Engineer: How can a small helical binder cover a largely greasy site while accommodating the charged and polar groups around it? The target is a guanylate cyclase from Legionella, possibly just one domain, and the minibinder has 63 residues.

Target sequence: MKGIIFSNFLEMVEEVFSPEMVETIIEQSNLSTQGAYTDIGTYDHQELLRLIKNLSLATKIPISQLQIEYGNYLFNKFLSRYKDLIQTANSTFKFLQQVDNHIHVEVRKLYPEAELPRFECSMLNDHVMTMKYSSNHPFADLAEGLILGCSHYFKENIQLTRQELKPEVDKKYVILFTLAKKD

Starting binder: MEEMMREIARKRKSGEITAKQYYAQLMSYLGGLAKYYKEAGDKAMEDRAEEAMNPVVVIAELM

The predicted pose of the binder on its target:
Amino acid sequence: MKGIIFSNFLEMVEEVFSPEMVETIIEQSNLSTQGAYTDIGTYDHQELLRLIKNLSLATKIPISQLQIEYGNYLFNKFLSRYKDLIQTANSTFKFLQQVDNHIHVEVRKLYPEAELPRFECSMLNDHVMTMKYSSNHPFADLAEGLILGCSHYFKENIQLTRQELKPEVDKKYVILFTLAKKD
Amino acid sequence: MEEMMREIARKRKSGEITAKQYYAQLMSYLGGLAKYYKEAGDKAMEDRAEEAMNPVVVIAELM
């Protein structure tokens, strides 16, 4: 997992809670970096799970809610860097289809050893899309937060529901997201 | 270049700067490097500095 994901999590914790909360969760989480992650560095995703767990314990906010909040924060934080992708998409559905069709292909060429989630997008009709999310890391709530951040950017009212599916041969966590555009 | 990144990381580990200050200083430093290498005509180093700031991998790892 790229270090930028960890650095922005800690920045969000400072912004939303406090600098003292950041130091507390670092001290509790047995991190390889002591909280100084580099954007080009690759680190164990377990370190993020420990940071989120310790934040949940300290704030009494559920882990799932903290992941959703972080996903939304990340989307908004990097909106200017998504500019090329965002400008070619005119809706949340179009953007998410570009993630499935293009972004994962390009990232695999650059980082062939990257363990990436799999998306499978299907339009049921003009107002409803399904996304089968498949991953070996338990970040489906974080992905939900990114999706919700995207819907807010396009000013679309999207109702999101999800269903846990059976694990696949190659992916431990399988979630079916159903996105329904309202009005 | 690598020395400045180590100094920013040292300040973070020691508590001299907060997580927000660390991220801001890191992005400012990388942005300055990209501009410097662009003006020097060093495309390879400009691209490395820009890649270090590129969040496309964040989308791909989490979505």

Analyst: All structures and binding effects here are computed, not measured. Initially, binder residues 55 to 63 lie against a mostly hydrophobic surface, while the first two helices meet the target around E14, E23 and A36. Each mutant is built on and compared with the best design so far, the reference.

Engineer: What does P to L at position 55 do?

Analyst: It comes out far ahead in the prediction and becomes the reference. In helix 3, proline touches target F78, R81 and Y82; leucine exchanges R81 for L85. The pose also shifts: helix 1 leaves target E23 and A36, binder R12 hydrogen-bonds to the backbone of target T88, and binder K13 pairs with target D84. The gain may owe more to this rearrangement than to leucine's own packing.

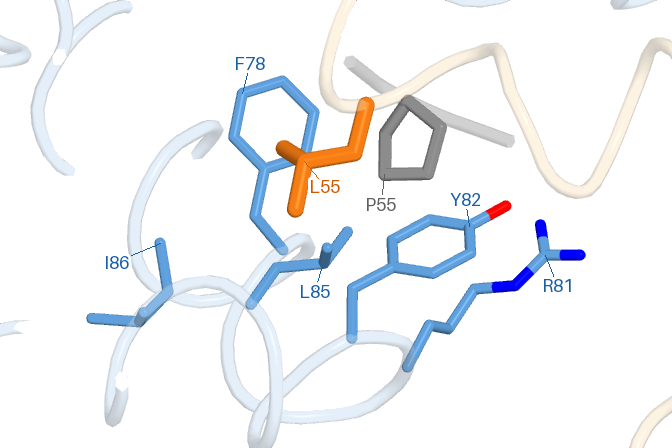
P to L at position 55, with the old side chain gray, the new one orange, and target residues including F78, Y82 and L85 blue. Only one of the repeated predictions is pictured each time, with dashes for its possible hydrogen bonds; a bond that most other predictions lack is treated as absent in the text.

Engineer: And K to Y at position 20 with E to R at position 50?

Analyst: The pair is predicted to bind far worse. Position 20, in helix 2, moves from target H102 to V105, while position 50, in helix 3, only grazes target I40 either way. The bonds to target T88 and D84 disappear, which may contribute, but neither mutation can be singled out.

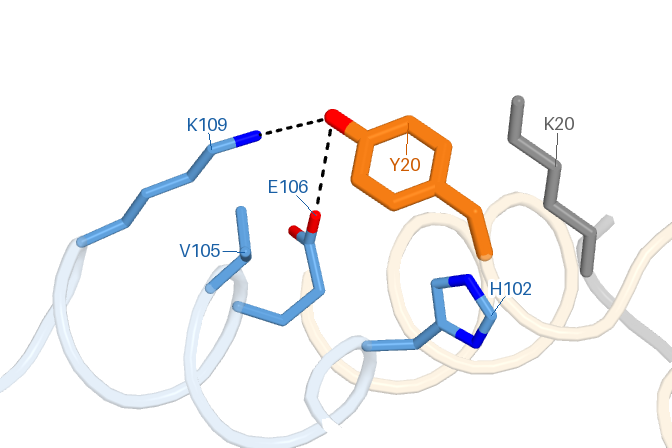
K to Y at position 20, with target H102, V105, E106 and K109.

Engineer: What about R to E at position 12?

Analyst: The calculation strongly disfavors it. Glutamate still touches target T88 but cannot donate arginine's hydrogen bond, and binder K13 loses its salt bridge to target D84, though helix 3 gains some contacts. A negative charge near that aspartate is a plausible cause.

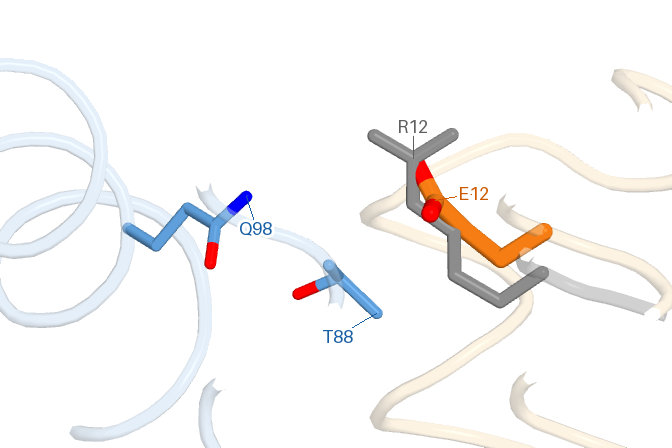
R to E at position 12, with target T88 and Q98.

Engineer: How about D to L at position 47 with N to L at position 54?

Analyst: This mutant is predicted to bind more tightly, and both helix 3 leucines carry forward. L47 rests on target I40, as aspartate does. L54 settles against target K2, I4 and D39, which asparagine only brushes. Nonpolar side chains probably suit the target's isoleucines here, although each mutation's share is unknown.

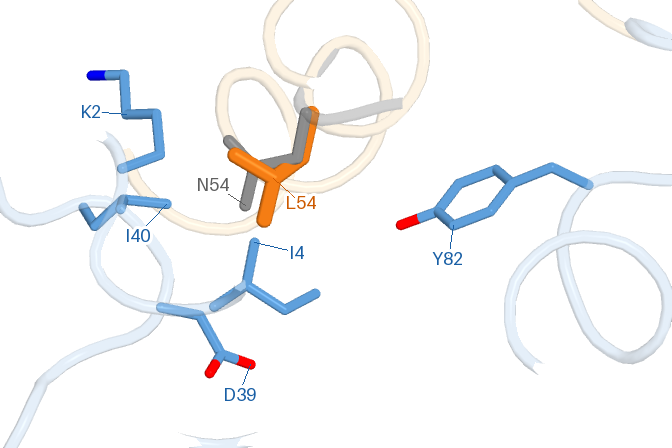
N to L at position 54, with target K2, I4, D39 and I40.

Engineer: What happens with E to V at position 51?

Analyst: It falls far behind in the prediction. This helix 3 glutamate sits near the like charge of target D39 and has a backbone hydrogen bond with target Y82. Valine meets target F78 and Y82 in a different pose, so any relief from repulsion seems outweighed by the rearrangement.

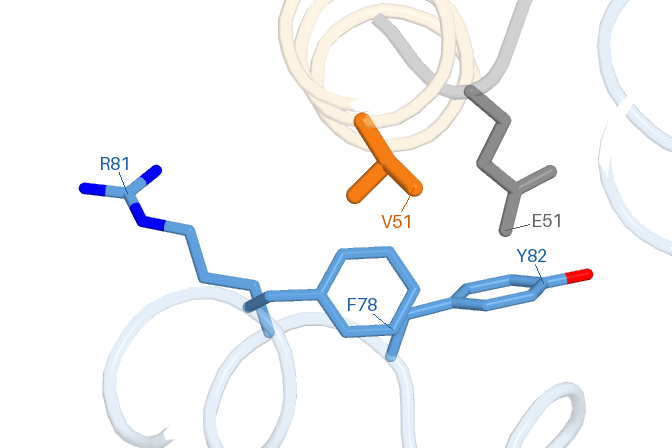
E to V at position 51, with the old binder laid onto the new pose beside target F78, R81 and Y82.

Engineer: And L to Y at position 26?

Analyst: Predicted binding is about the same, so leucine stays. The larger tyrosine reaches from helix 2 to target L85, which leucine scarcely meets, but the added contact brings no evident benefit.

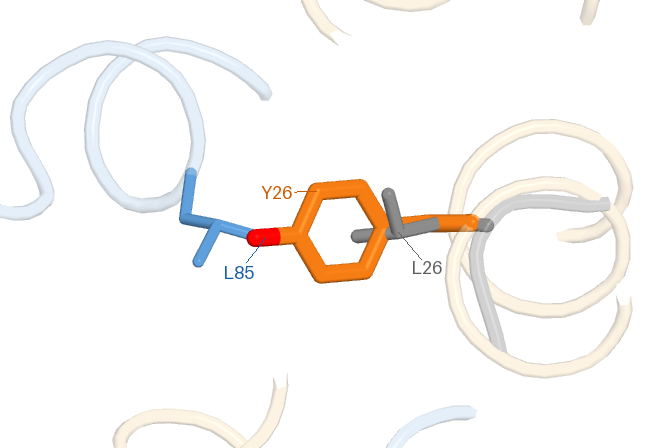
L to Y at position 26, with target L85.

Engineer: What of V to M at position 56 with V to E at position 57?

Analyst: Together they are predicted to bind more weakly. In helix 3, methionine keeps valine's contacts with target L85 and I103. Glutamate stays against target K2 and Y111, adding a salt bridge and a hydrogen bond respectively. Stripping water from its charge, or fitting the longer methionine, may cost more than those bonds return.

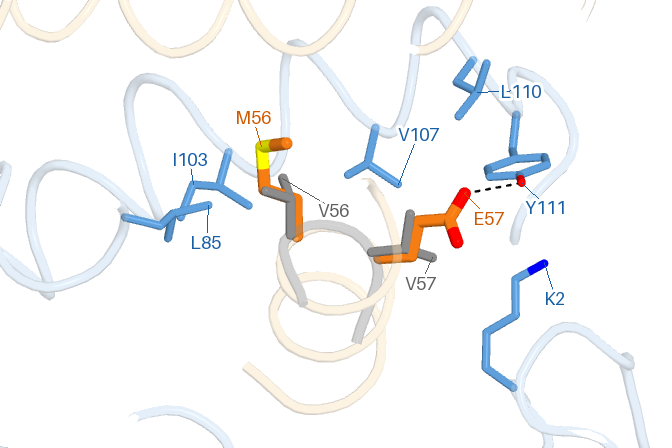
V to M at position 56 and V to E at position 57, with target K2, L85, I103 and Y111.

Engineer: What does L to P at position 55 do?

Analyst: The reversal is favored by the calculation and becomes the reference. Proline keeps target Y82 and L85 but gives up F78, while binder I59 gains target L79 and binder E51 trades its bond with target Y82 for contact with I40. The pose and positions 47 and 54 now differ from the start, so the preference at 55 appears to depend on context.

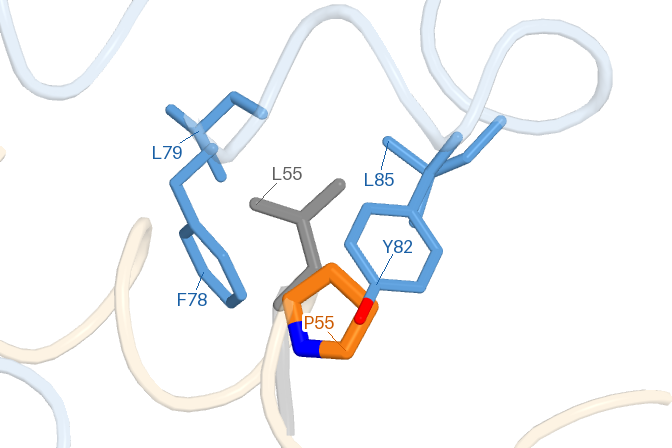
L to P at position 55, with target F78, L79, Y82 and L85.

Engineer: How does R to L at position 12 fare?

Analyst: It comes out about level in the prediction, and arginine stays. Leucine lies against target T88 without the hydrogen bond, suggesting that bond is dispensable.

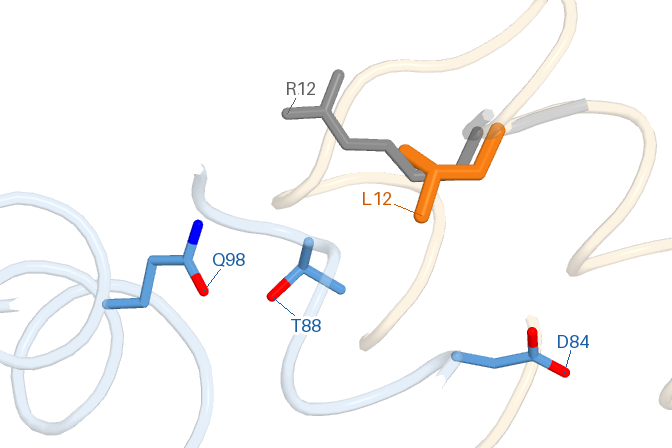
R to L at position 12, with target D84, T88 and Q98.

Engineer: And K to R at position 11?

Analyst: The calculation has no real preference, so lysine remains. This helix 1 position keeps its charge, and neither side chain makes lasting contact with the target.

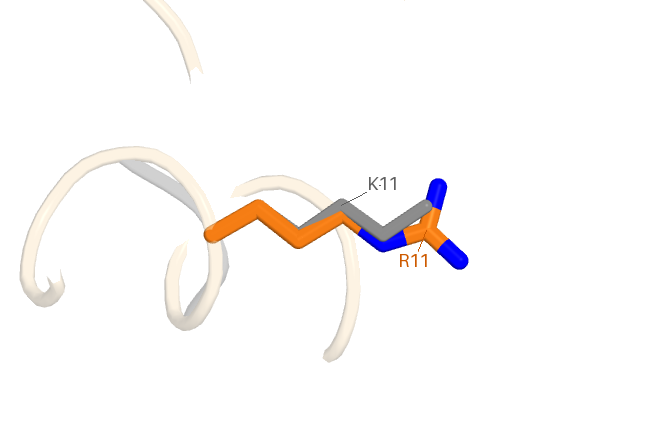
K to R at position 11, with no target residue close enough to draw.

Engineer: What about Y to E at position 23?

Analyst: It is predicted to bind far more weakly. From helix 2, tyrosine nestles among target L85, Q98, H102 and I103, hydrogen-bonding to T88 and the backbone of L85. Glutamate retains only H102 and I103. It probably lacks both the ring's broad surface and the hydroxyl's ability to donate a hydrogen bond.

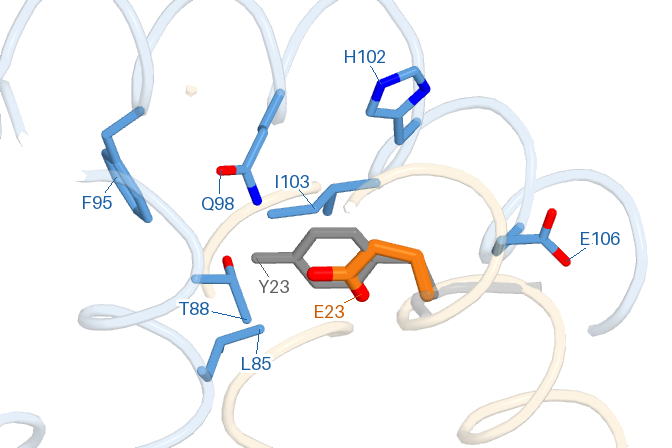
Y to E at position 23, with target L85, T88, Q98, H102 and I103.

Engineer: And R to Q at position 12?

Analyst: Predicted binding is essentially unchanged, and the reference stands. Glutamine also touches target T88 without the hydrogen bond. With both neutral replacements tolerated, charge looks like glutamate's problem, though that mutant comes from an earlier reference.

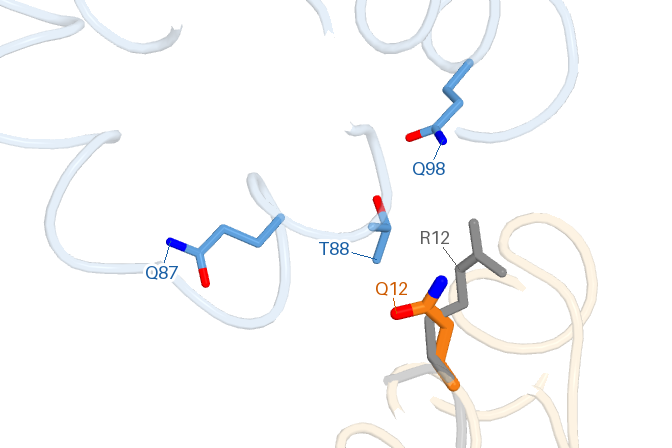
R to Q at position 12, with target Q87, T88 and Q98.

Engineer: What happens with E to A at position 61?

Analyst: It roughly ties in the prediction, so glutamate stays. Near the end of helix 3, glutamate hydrogen-bonds to the backbone of target M1 and K2 and touches I5, whereas alanine merely skims target L116 and P117. The contacts do not explain why that loss costs so little.

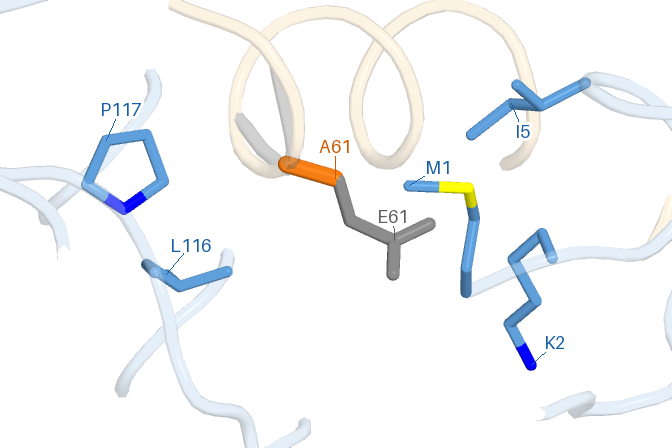
E to A at position 61, with target M1, K2, I5, L116 and P117.

Engineer: How about K to Y at position 20 with M to Q at position 27?

Analyst: This mutant comes out behind in the prediction. Tyrosine keeps lysine's contact with target H102. Glutamine, also in helix 2, keeps target E106 and L110 and adds K109, while binder Y23 switches a hydrogen bond from target L85 to Q98. Losing the lysine or putting an amide against L110 could be responsible.

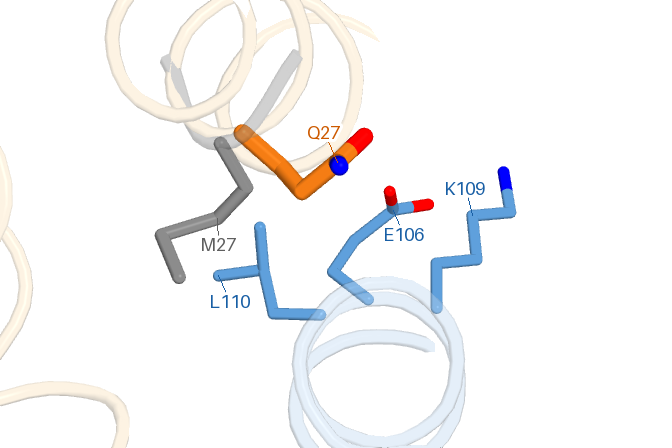
M to Q at position 27, with target E106, K109 and L110.

Engineer: And K to S at position 20 with M to F at position 63?

Analyst: The combination is disfavored by the calculation. Serine still touches target H102. At the binder's tip, phenylalanine keeps methionine's partners, target F119 and L146, and adds F95, L96, V99, I147 and a backbone hydrogen bond to H104. Binder V56, however, loses target I103. The ring may crowd the site, or losing lysine may mask a benefit.

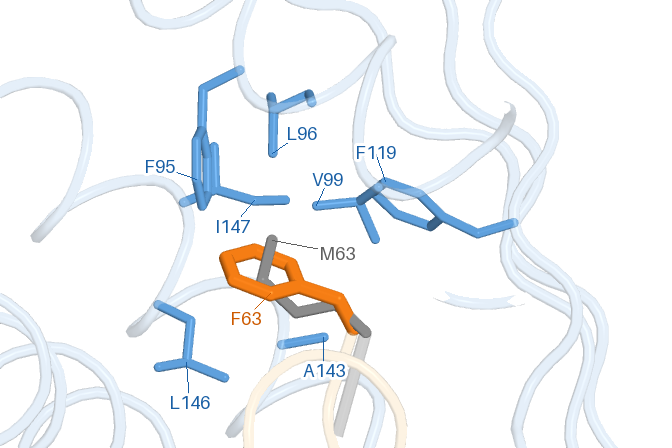
M to F at position 63, with target F95, L96, V99, F119, L146 and I147.

Engineer: Which design is best overall?

Analyst: The one with D to L at position 47, N to L at position 54, and proline restored at 55. It is predicted to bind far better than the start, with a confidently modelled interface.

Final binder: MEEMMREIARKRKSGEITAKQYYAQLMSYLGGLAKYYKEAGDKAMELRAEEAMLPVVVIAELM

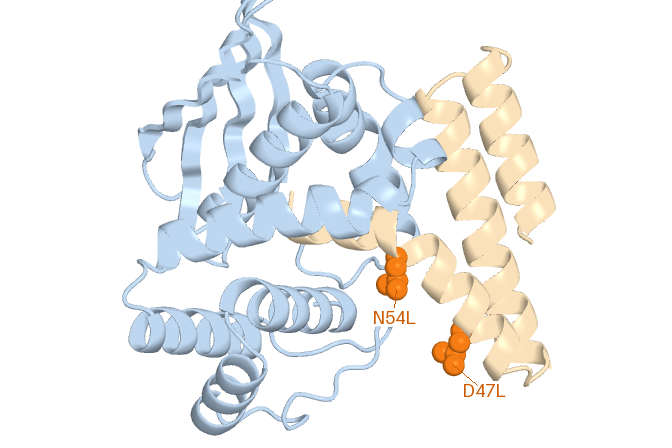
The final complex, with the target pale blue, the binder pale orange, and side chains that differ from the start as orange spheres.

Engineer: So what does this target want from a binder?

Analyst: The predictions favor a largely nonpolar helix 3 and tail. Binder L47 and L54, supported only as a pair, cover the patch around target I4 and I40. Binder V56, V58, I59, L62 and M63 meet the greasy surface including target I5, F78, I103 and L146, though their individual contributions are untested. In helix 2, tyrosine is strongly favored over glutamate at 23, where it combines packing with hydrogen bonds. Position 55 takes proline or leucine depending on context, while 11, 12, 26 and 61 tolerate some change.

The calculations argue against glutamate at 12 or 23 and valine at 51. They also disfavor methionine at 56 together with glutamate at 57, and every tested pair that replaces binder K20, even when the mutant adds contacts.